# Reading a nanobody interface on a NifU domain-containing protein

The target is the nitrogen-fixing NifU domain-containing protein from Acidobacteriaceae, perhaps only one domain of it: MAASAVVIESIGENQSASAASPQPRKPSEFKVQTDRVEKLAARLEQANDPETRATALELVQSVIELHGAALQALIDRCIATEEGERILNEALQDDLVSSMFLLHNLHPDDLETRVLRGIESVRPYLQEHGGDCELAGLDNGIVRLRLHGNCGSCPSSSLTLKNAVEEALFQAAPDIKEIIAENSAAKPATSNLVMIQ

The binder is a nanobody of 118 residues, and this is its starting sequence: EVQLVESGGGLVQAGGSLRLSCAASGSISRYSRNRWYRQAPGKQRELVASISYTRSTYYVDSVKGRFTISRDNAENTLYLQMNSLKPEDTAVYYCWDSRNGLSGIEYWGQGTQVTVSS

The predicted pose of the binder on its target:
């Protein structure tokens, strides 16, 4: 269920800067490599020989698992010291390194934290234009945002702000499946089910 | 099983400082994520700060520069240092632990009251 590509493509076509034509958003390295993997997997599925197809897919999975095990062993040594933790955190600023941690489910920050950082990164731009947004919910990779102010009033301004928010979120959290914008009356993401014990 | 117990809350004048502690009993995963939440009267519980297993941190804007989250893995203890306290920081503060951010078990403390007088 990798639906994030649909949202990315719709965002990139509608961004408009004031006086200059918008530049298409460059795909992240994570997206490039996952698209490549998906294309190769699709070609394997078209193979006529079921035994060769199954063997090839098993080989790919085995190589992925081997690299994941090595990565986890490296992480374990890094986090044994404060200096190692610092170096690991610095390395995670590289998009490819971060993507490899996500691929192996080893990234230190969960999806919610990365989404919150994405919102924070775009908030100055929103406030400059009389708007704001907050996280309304996060479930199974679907991000619900509550938009405030000018984000929902002027069609041209609202679309530009929405595109900026989505770009920031996908930059911070490329593993998002879908972003849903809610105007004004949205409720907090967590219900009262998680209350004081 | 993991139990989380907060301490260090109390009454303090605006501009003052408090340090909250959250002691964990039982086994905590090396890869756990930790957070402090707070709930003011009549308001929803809100995130204050997070710290990851690599000690990378996140803070909501309202507390940046004033609050510092930290953890001591050897002592199984999470901390929140709160400086330059304001009356709007008045809330019950809860510590939180999750072993897996997407599908892991979450543990909550019972909460500790922080009251900041003007």
């Amino acid at each position: 269920m990798a639906a994030s590509a649909v949202v990315i493509e719709s965002i990139g076509e509608n961004q408009s800067a004031s006086a200059a034509s918008p530049q298409p958003r460059k795909p992240s390295e994570f997206k490039v490599q996952t698209d490549r993997v998906e294309k190769l997997a699709a070609r394997l599925e078209q193979a006529n020989d079921p035994e060769t197809r199954a063997t090839a897919l098993e080989l790919v999975q085995s190589v992925i698992e081997l690299h994941g095990a090595a990565l986890q062993a490296l992480i374990d040594r890094c986090i044994a010291t404060e200096e190692g933790e610092r170096i690991l955190n610095e390395a995670l600023q590289d998009d490819l390194v971060s993507s490899m941690f996500l691929l192996h489910n080893l990234h230190p920050d969960d999806l919610e934290t990365r989404v919150l950082r994405g919102i924070e990164s775009v908030r100055p731009y929103l406030q400059e234009h009389g708007g704001d947004c907050e996280l309304a919910g996060l479930d199974n990779g679907i991000v619900r945002l509550r938009l405030h102010g000018n984000c929902g009033s002027c069609p041209s301004s609202s679309l530009t702000l929405k595109n900026a928010v989505e770009e920031a979120l996908f930059q911070a959290a490329p593993d998002i499946k879908e972003i849903i914008a809610e105007n004004s009356a949205a409720k907090p993401a967590t219900s009262n089910l998680v209350m004081i014990q | 099983e993991v139990q989380l117990v907060e301490s260090g809350g109390g009454l303090v004048q605006a501009g003052g400082s408090l340090r909250l502690s959250c002691a964990a009993s039982g086994s905590i995963s090396r890869y756990s994520r930790n957070r402090w939440y707070r709930q003011a009267p009549g308001k929803q519980r809100e995130l204050v700060a997070s710290i990851s297993y690599t000690r990378s941190t996140y803070y909501v804007d309202s507390v940046k520069g004033r609050f510092t989250i930290s953890r001591d893995n050897a002592e199984n203890t999470l901390y929140l240092q709160m400086n330059s306290l304001k009356p709007e920081d008045t809330a019950v503060y809860y510590c939180w632990d999750s072993r897996n951010g997407l599908s892991g078990i979450e543990y909550w403390g019972q909460g500790t009251q922080v009251t900041v007088s003007s």

Structures and outcomes here are all computed; no affinity has been measured. Both chains are numbered sequentially, so the nanobody numbers do not follow an antibody scheme.

The site on the target combines helical surfaces with a loop running from N105 to D110. Its helices offer greasy side chains (I75, I79, L88, L92, L116) interspersed with acids (D76, E85, E112, E120) and one prominent base, R117. The loop adds P108, two more acids, D109 and D110, and exposed backbone.

The starting nanobody meets this surface mostly through CDR1 and CDR2. In CDR1, Y31 hydrogen-bonds to target D76, R33 to the loop backbone at H107 and P108, and R35 forms salt bridges with D110 and E112. In CDR2, S52, Y53 and T54 all touch P108, R55 pairs with E85, and Y58 lies along T113, L116, R117 and E120. Each variant below is compared with the parent sequence, meaning the best design so far.

## T54L and Y58F

What happens when two CDR2 residues become less polar? T54 touches target L88 and P108 and hydrogen-bonds to N89 through both backbone and side chain. Y58 covers T113, L116, R117 and E120.

The variant is expected to be a stronger binder, by a plain margin, and both edits carry forward. L54 still touches L88 and P108, adds contact with N89, and keeps the backbone hydrogen bond. F58 holds L116, R117 and E120. The likely gain is greasy contact, although the two edits cannot be separated and S56 loses its hydrogen bond to D109.

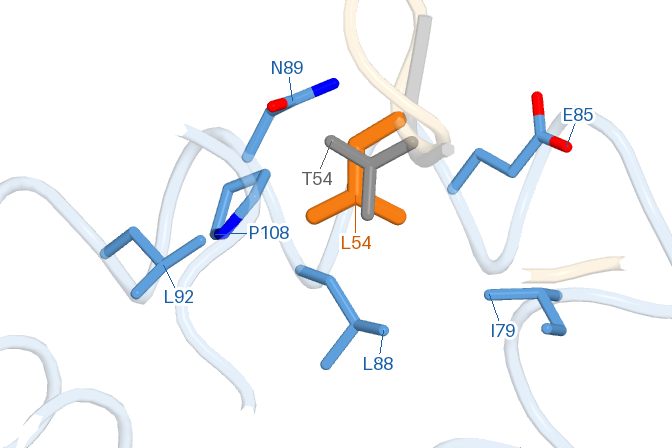
The T54L edit, with the old side chain in gray, the new one in orange and target residues in blue, including L88, N89 and P108. In every panel, a dashed line is a polar contact in that particular model; the discussion ignores those that don't recur across predictions.

## S56I and N100Q

Can a bulkier, greasier residue replace S56 while N100 in CDR3 grows longer? In the parent sequence S56 makes only slight contact with target N89, D109 and R117, and N100 only brushes L106 and H107.

Together these edits are predicted to destabilize the complex by a large margin, so neither is kept. The model offers no reliable placement for the variant, which leaves no new contacts to read. Isoleucine next to polar and charged neighbors is a plausible problem, but the pair doesn't show which edit matters.

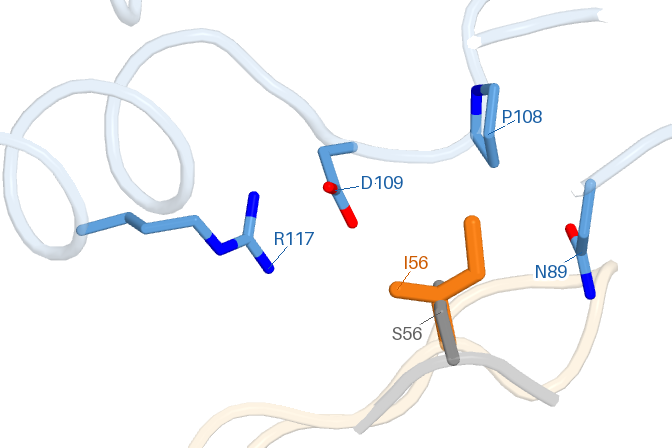
The S56I edit beside target N89, P108, D109 and R117.

## R55Q and S56N

How much does the charge at position 55 matter, if S56 also becomes asparagine? R55 forms salt bridges with target E82 and E85; S56 still has only light contacts.

Predicted affinity falls steeply, and the parent sequence stands. N56 gains a hydrogen bond to N89, but Q55 is left with a faint touch on E85, and D61 loses its salt bridge with R123. Glutamine is neutral and cannot pair with an acid as arginine does, which probably contributes, though S56N may share the cost.

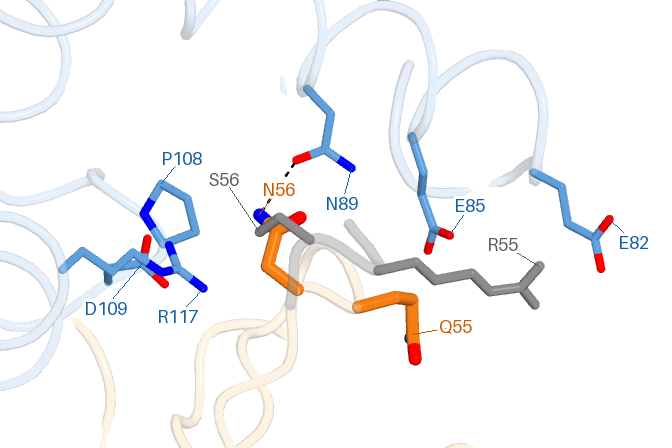
The R55Q and S56N edits, near target E82, E85, N89 and R117.

## S56T and F58S

Suppose S56 gains one methyl group while F58 shrinks to serine. F58 is the residue lying against target L116, R117 and E120.

Computed binding goes down sharply, and both edits are dropped. T56 makes about the same light contacts as before, but S58 has no steady partner on the target. The backbone hydrogen bond from T57 to R117 and the D61 salt bridge also disappear, while Y53 gains contact with L106. The lost aromatic surface is a likely cause, though the edits were made together.

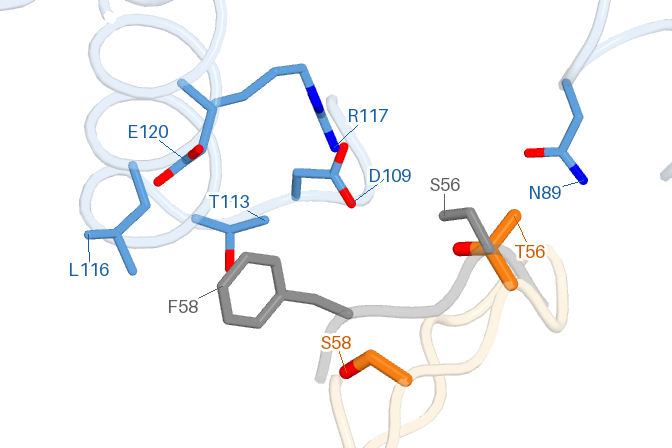
The S56T and F58S edits, with target N89, L116, R117 and E120 among the residues drawn.

## L54Y

Would a larger, aromatic side chain do more at position 54? L54 sits against target L88, N89 and P108, and its backbone hydrogen-bonds to N89.

This single edit is predicted to destabilize the complex by a large margin, so L54 stays. The nanobody shifts on the target. Y54 now hydrogen-bonds to Q72 and touches L106, while R30 loses I79 and Y31 loses both I75 and D76. Tyrosine is probably too bulky for the place leucine occupies, and its new contacts come at the expense of old ones.

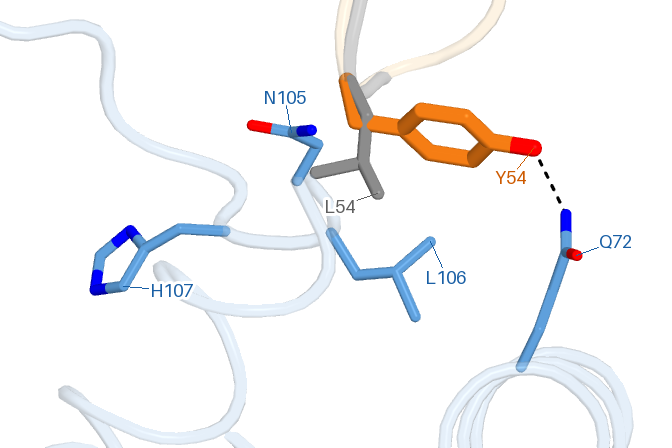
The L54Y edit, with the old binder laid onto the new pose, near target Q72, N105, L106 and H107.

## T57V and F58S

What if T57 loses its hydroxyl while F58 again becomes serine? T57 reaches target R117 through its backbone, and F58 covers L116, R117 and E120.

The variant is expected to be a much weaker binder, and the parent sequence is unchanged. No dependable pose emerges, so the contacts can't explain the drop. Serine's small, polar side chain cannot replace the phenyl ring's surface, which fits the earlier F58S result, but the part played by T57V remains unknown.

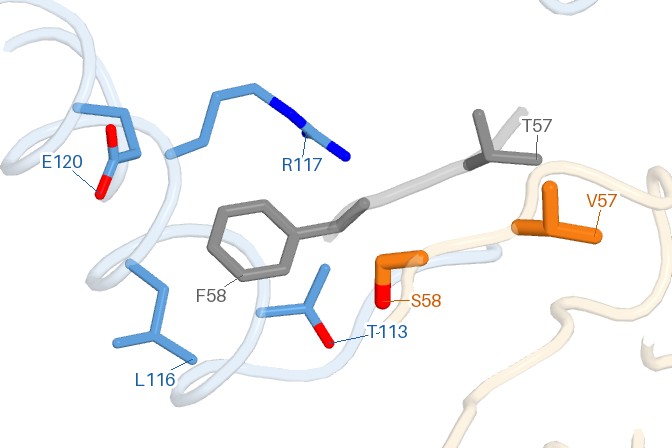
The T57V and F58S edits, around target T113, L116, R117 and E120.

## S52N

Does a longer polar side chain at position 52 find anything new? S52 touches only P108 of the target, with D109 next along the loop.

Computed binding goes up by a plain margin, and because the edit is alone, the gain belongs to it. S52N joins the parent sequence. N52 keeps P108 and adds a hydrogen bond to D109, while S56 gains one to R117. Asparagine's longer, polar side chain probably suits this spot because it can reach the neighboring acid.

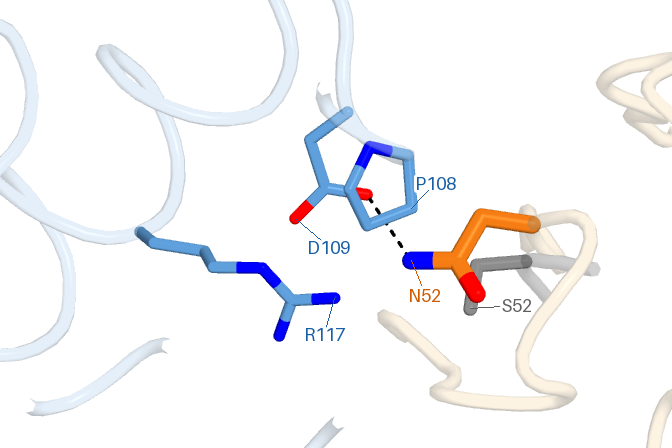
The S52N edit beside target P108, D109 and R117.

## R30Y

Is the arginine at the edge of CDR1 needed? R30 lies against target I79, hydrogen-bonds to its backbone, and forms a salt bridge with E85.

Predicted affinity hardly changes, and R30 is retained. Y30 settles into no steady contact, yet the computed cost is negligible. R55 also pairs with E85, so the charge on R30 may be partly redundant.

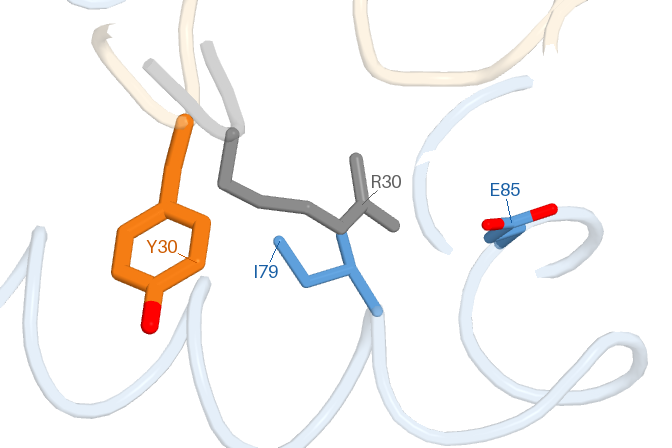
The R30Y edit near target I79 and E85.

## N52I and L54I

Can two isoleucines serve in the middle of CDR2? N52 touches P108 and hydrogen-bonds to D109; L54 contacts L88, N89 and P108.

The pair is predicted to destabilize the complex by a large margin, and neither edit is adopted. The model gives no trustworthy pose. Isoleucine at position 52 cannot make asparagine's side-chain hydrogen bond to D109, a reasonable partial explanation, but the effect of L54I is not isolated.

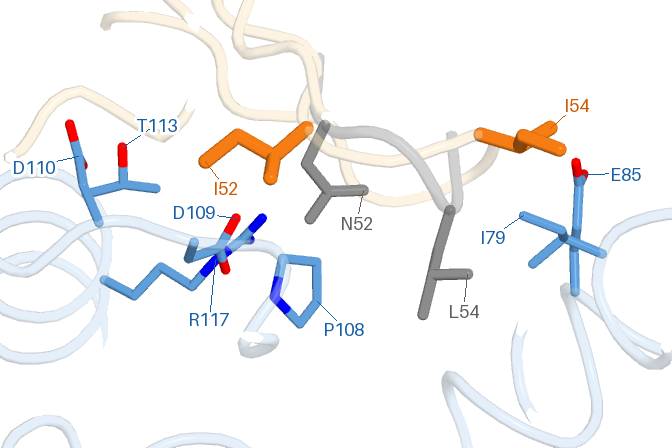
The N52I and L54I edits, with the variant laid onto the earlier design's pose, near target E85, P108 and D109.

## R30K and L54R

What if the positive charge at position 30 is kept in a different form, and a new one is placed at 54? R30 engages I79 and E85, while L54 rests on L88, N89 and P108.

Here predicted affinity falls heavily, so the parent sequence keeps both residues. Again there is no reliable pose. Since R30Y alone costs almost nothing, suspicion falls on L54R, which puts a charge where a greasy side chain had been. That remains an inference, because R30K is untested alone.

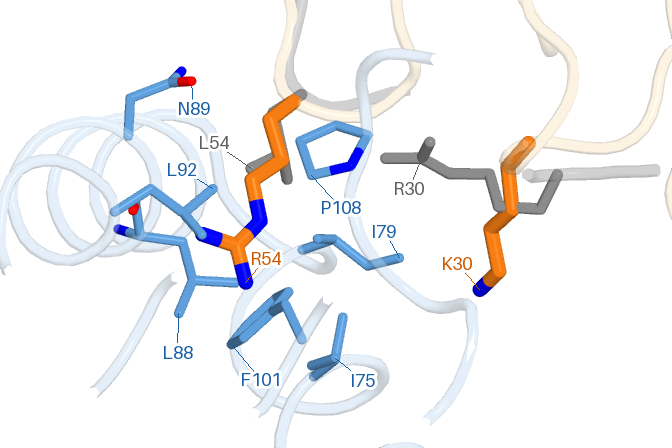
The R30K and L54R edits, with the variant laid onto the earlier design's pose, near target I79, L88, N89 and P108.

## R33K and L102F

Is a positive charge at position 33 enough, whichever residue carries it? R33 hydrogen-bonds to the backbone of target H107 and P108 and lies against D109 and D110. L102, in CDR3, has a slight contact with N105.

The variant is expected to be a far weaker binder, and both edits are set aside. K33 keeps only D110, while F102 still has just a light touch on N105. The lost hydrogen bonds at position 33 are the likelier reason, though the pair was not split.

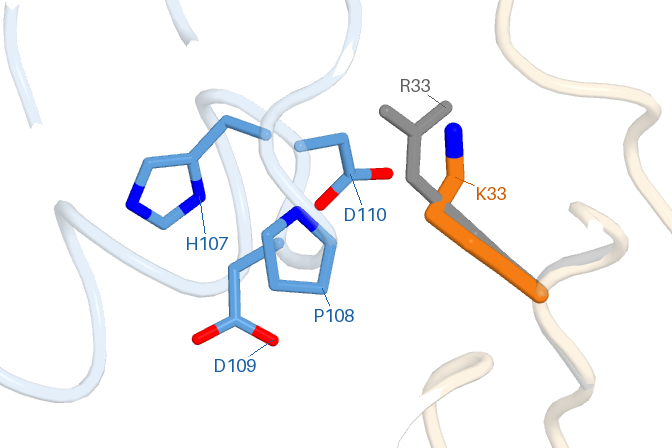
The R33K edit near target H107, P108, D109 and D110.

## Y31T and R55Y

How does the site respond when CDR1 loses an aromatic ring and CDR2 gains one? Y31 touches target Q72 and I75 and hydrogen-bonds to D76; R55 forms its salt bridge with E85.

Computed binding goes down, plainly but less severely than in many variants above, and neither edit is kept. T31 hydrogen-bonds to Q72 but gives up I75 and D76, and Y55 touches E85 without a salt bridge. R33, Y53 and N100 all gain contacts. Less surface at 31 and a missing charge at 55 could both contribute.

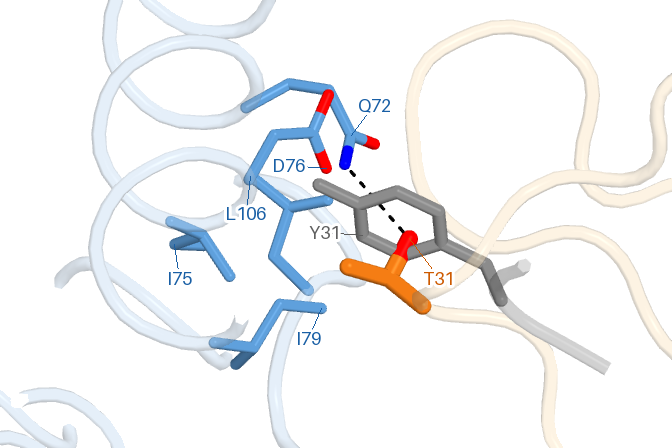
The Y31T edit near target Q72, I75, D76 and I79.

## Y53N

What does the ring of Y53 contribute? It lies against target L106 and P108, and its side chain hydrogen-bonds to the backbone of L106.

Replacing it alone is predicted to destabilize the complex by a large margin, so Y53 remains. The variant's pose is too uncertain to interpret. Asparagine is polar but much smaller, and losing the aromatic surface is the probable cost.

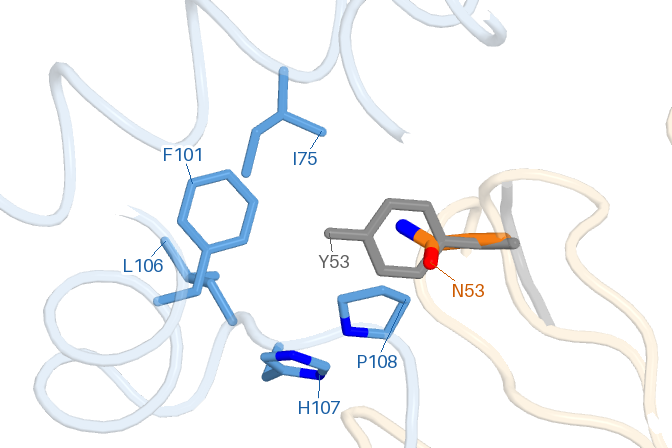
The Y53N edit near target I75, F101, L106 and P108.

## N52I and L54T

If position 54 returns to its original threonine while N52 becomes isoleucine, what follows? The parent contacts at stake are P108 and D109 for N52, and L88, N89 and P108 for L54.

Predicted affinity falls by a large margin, and the parent sequence is left alone. No usable pose is available. The result resembles that of the earlier N52I pair and fits a need for a polar side chain near D109, but the loss of leucine at 54 could also weigh in.

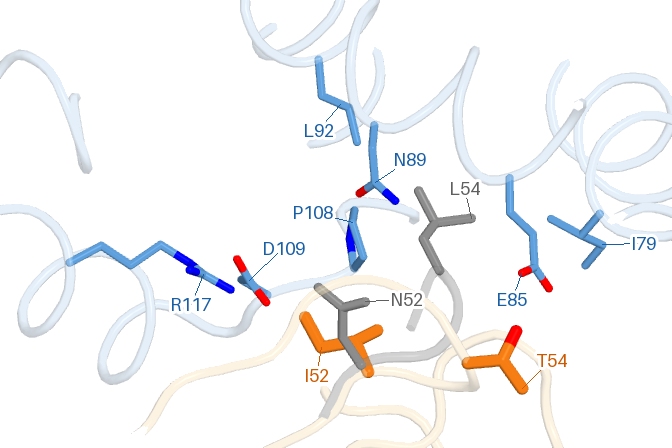
The N52I and L54T edits, with the variant laid onto the earlier design's pose, near target N89, P108, D109 and R117.

## Y31L and R35K

Can CDR1 trade a ring for a branched greasy chain, and one positive residue for another? Y31 touches Q72 and I75 and hydrogen-bonds to D76. R35 has salt bridges with D110 and E112 and a hydrogen bond to T113.

The variant is predicted to stabilize the complex by a plain margin, and both edits carry forward. L31 gives up D76 but touches I79 as well as Q72 and I75, and K35 keeps both salt bridges. R33 also gains N105 and P108, and Y37 gains E112. Leucine's match to the two isoleucines is a likely help, but the credit can't be divided.

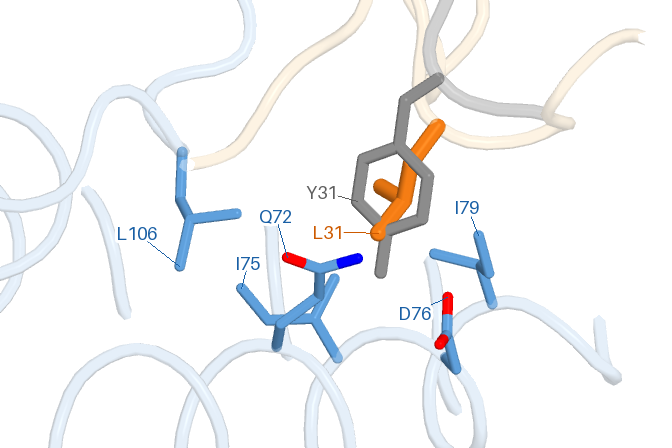
The Y31L edit near target Q72, I75, D76 and I79.

## R33Q and N100G

Does position 33 need its charge, and N100 its side chain? R33 hydrogen-bonds to N105 and to the backbone of H107 and P108. N100 hydrogen-bonds to the backbone of N105 and H107 and touches L106.

Computed binding stays about level, so the parent sequence is retained. Q33 still lies against D109 and D110 and hydrogen-bonds to T113 and the backbone of D110. G100 keeps only faint contacts. Glutamine's hydrogen bonding may make up for the missing charge, although offsetting effects of the two edits can't be excluded.

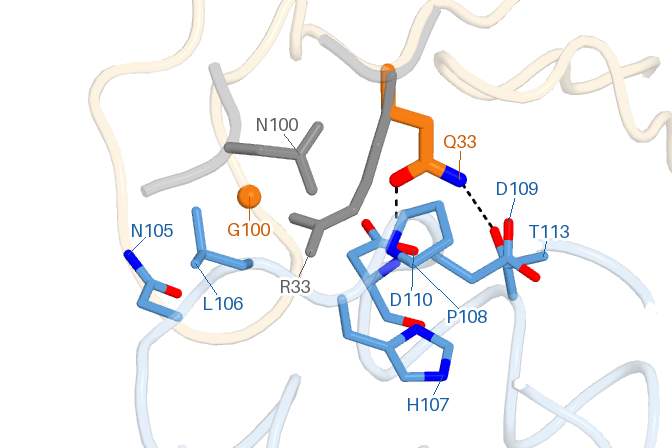
The R33Q and N100G edits near target N105, H107, D110 and T113.

## R33N and K35R

What if the side chain at 33 is shorter still, while position 35 returns to arginine? R33 reaches N105, H107, P108, D109 and D110; K35 pairs with D110 and E112.

The variant is expected to be a much weaker binder, and both edits are discarded. N33 keeps one hydrogen bond, to the backbone of P108, and R35 pairs only with D110. Contacts from Y37, T57 and N100 are lost too. Asparagine is probably too short to span what arginine does, though K35R may add to the loss.

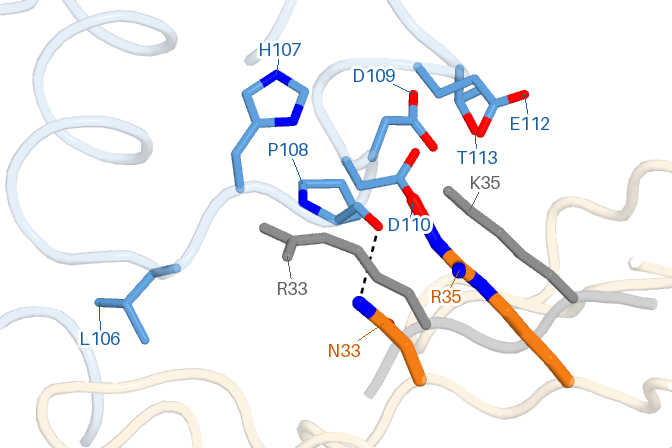
The R33N and K35R edits near target P108, D109, D110 and E112.

## R33N and F58N

And if asparagine replaces both R33 and F58? The first holds the loop; the second covers T113, L116, R117 and E120.

Predicted affinity drops by a large margin, and the parent sequence is unchanged. N33 has only a slight contact with P108, and N58 has no steady one. Salt-bridge and hydrogen-bond contacts to E112 and R117 vanish as well. Lost reach at 33 and lost aromatic surface at 58 both fit, without showing which costs more.

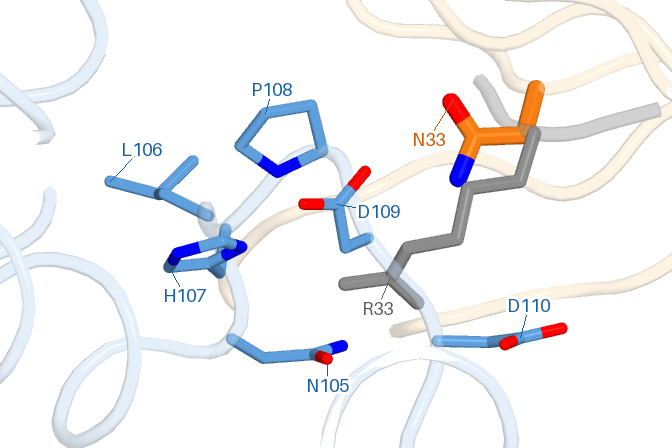
The R33N edit near target N105, H107, P108 and D110.

## The design that remains

The overall best by prediction is the parent sequence as it stands after Y31L and R35K. It carries T54L, Y58F, S52N, Y31L and R35K, and is predicted to bind far more strongly than the starting design: EVQLVESGGGLVQAGGSLRLSCAASGSISRLSRNKWYRQAPGKQRELVASINYLRSTFYVDSVKGRFTISRDNAENTLYLQMNSLKPEDTAVYYCWDSRNGLSGIEYWGQGTQVTVSS

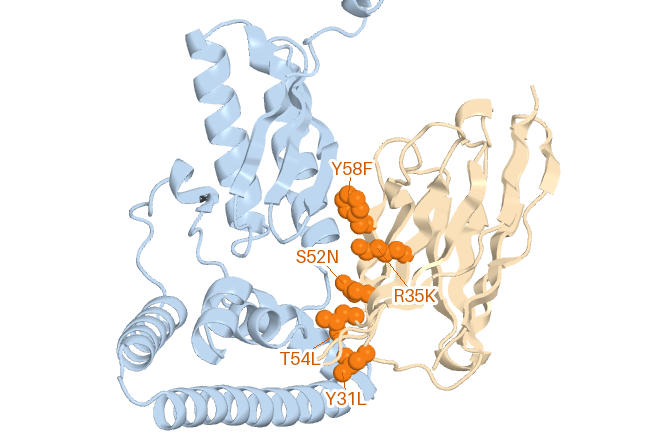
The whole final complex, with the target in pale blue, the binder in pale orange, and the side chains that differ from the start as orange spheres.

## What this target wants from a binder

The predictions favor a CDR2 that presents greasy, aromatic and polar side chains each in its own place. The clearest evidence comes from single edits: asparagine at 52, near P108 and D109; tyrosine at 53, against P108 and the L106 backbone; and leucine rather than tyrosine at 54, by L88, N89 and P108. At 58 a large aromatic residue is favored over L116 and R117, since every variant with serine or asparagine there falls sharply, though always alongside another edit.

Facing the acids, arginine at 55 suits E85, and a positive residue at 35 suits D110 and E112; lysine is part of the best design. Position 33 seems to want a long side chain that hydrogen-bonds with the loop. Arginine does this and glutamine may, while lysine and asparagine appear only in variants with large predicted losses. At 31, leucine against I75 and I79 looks favorable, but it was tested only with R35K.

Position 30 appears tolerant, at least of tyrosine. Serine at 56 is best left alone for now, as every variant that changes it falls, always with a second edit. What to avoid, on these predictions, is bulk or charge at 54, a greasy residue at 52, and small polar residues where 53 and 58 supply aromatic surface.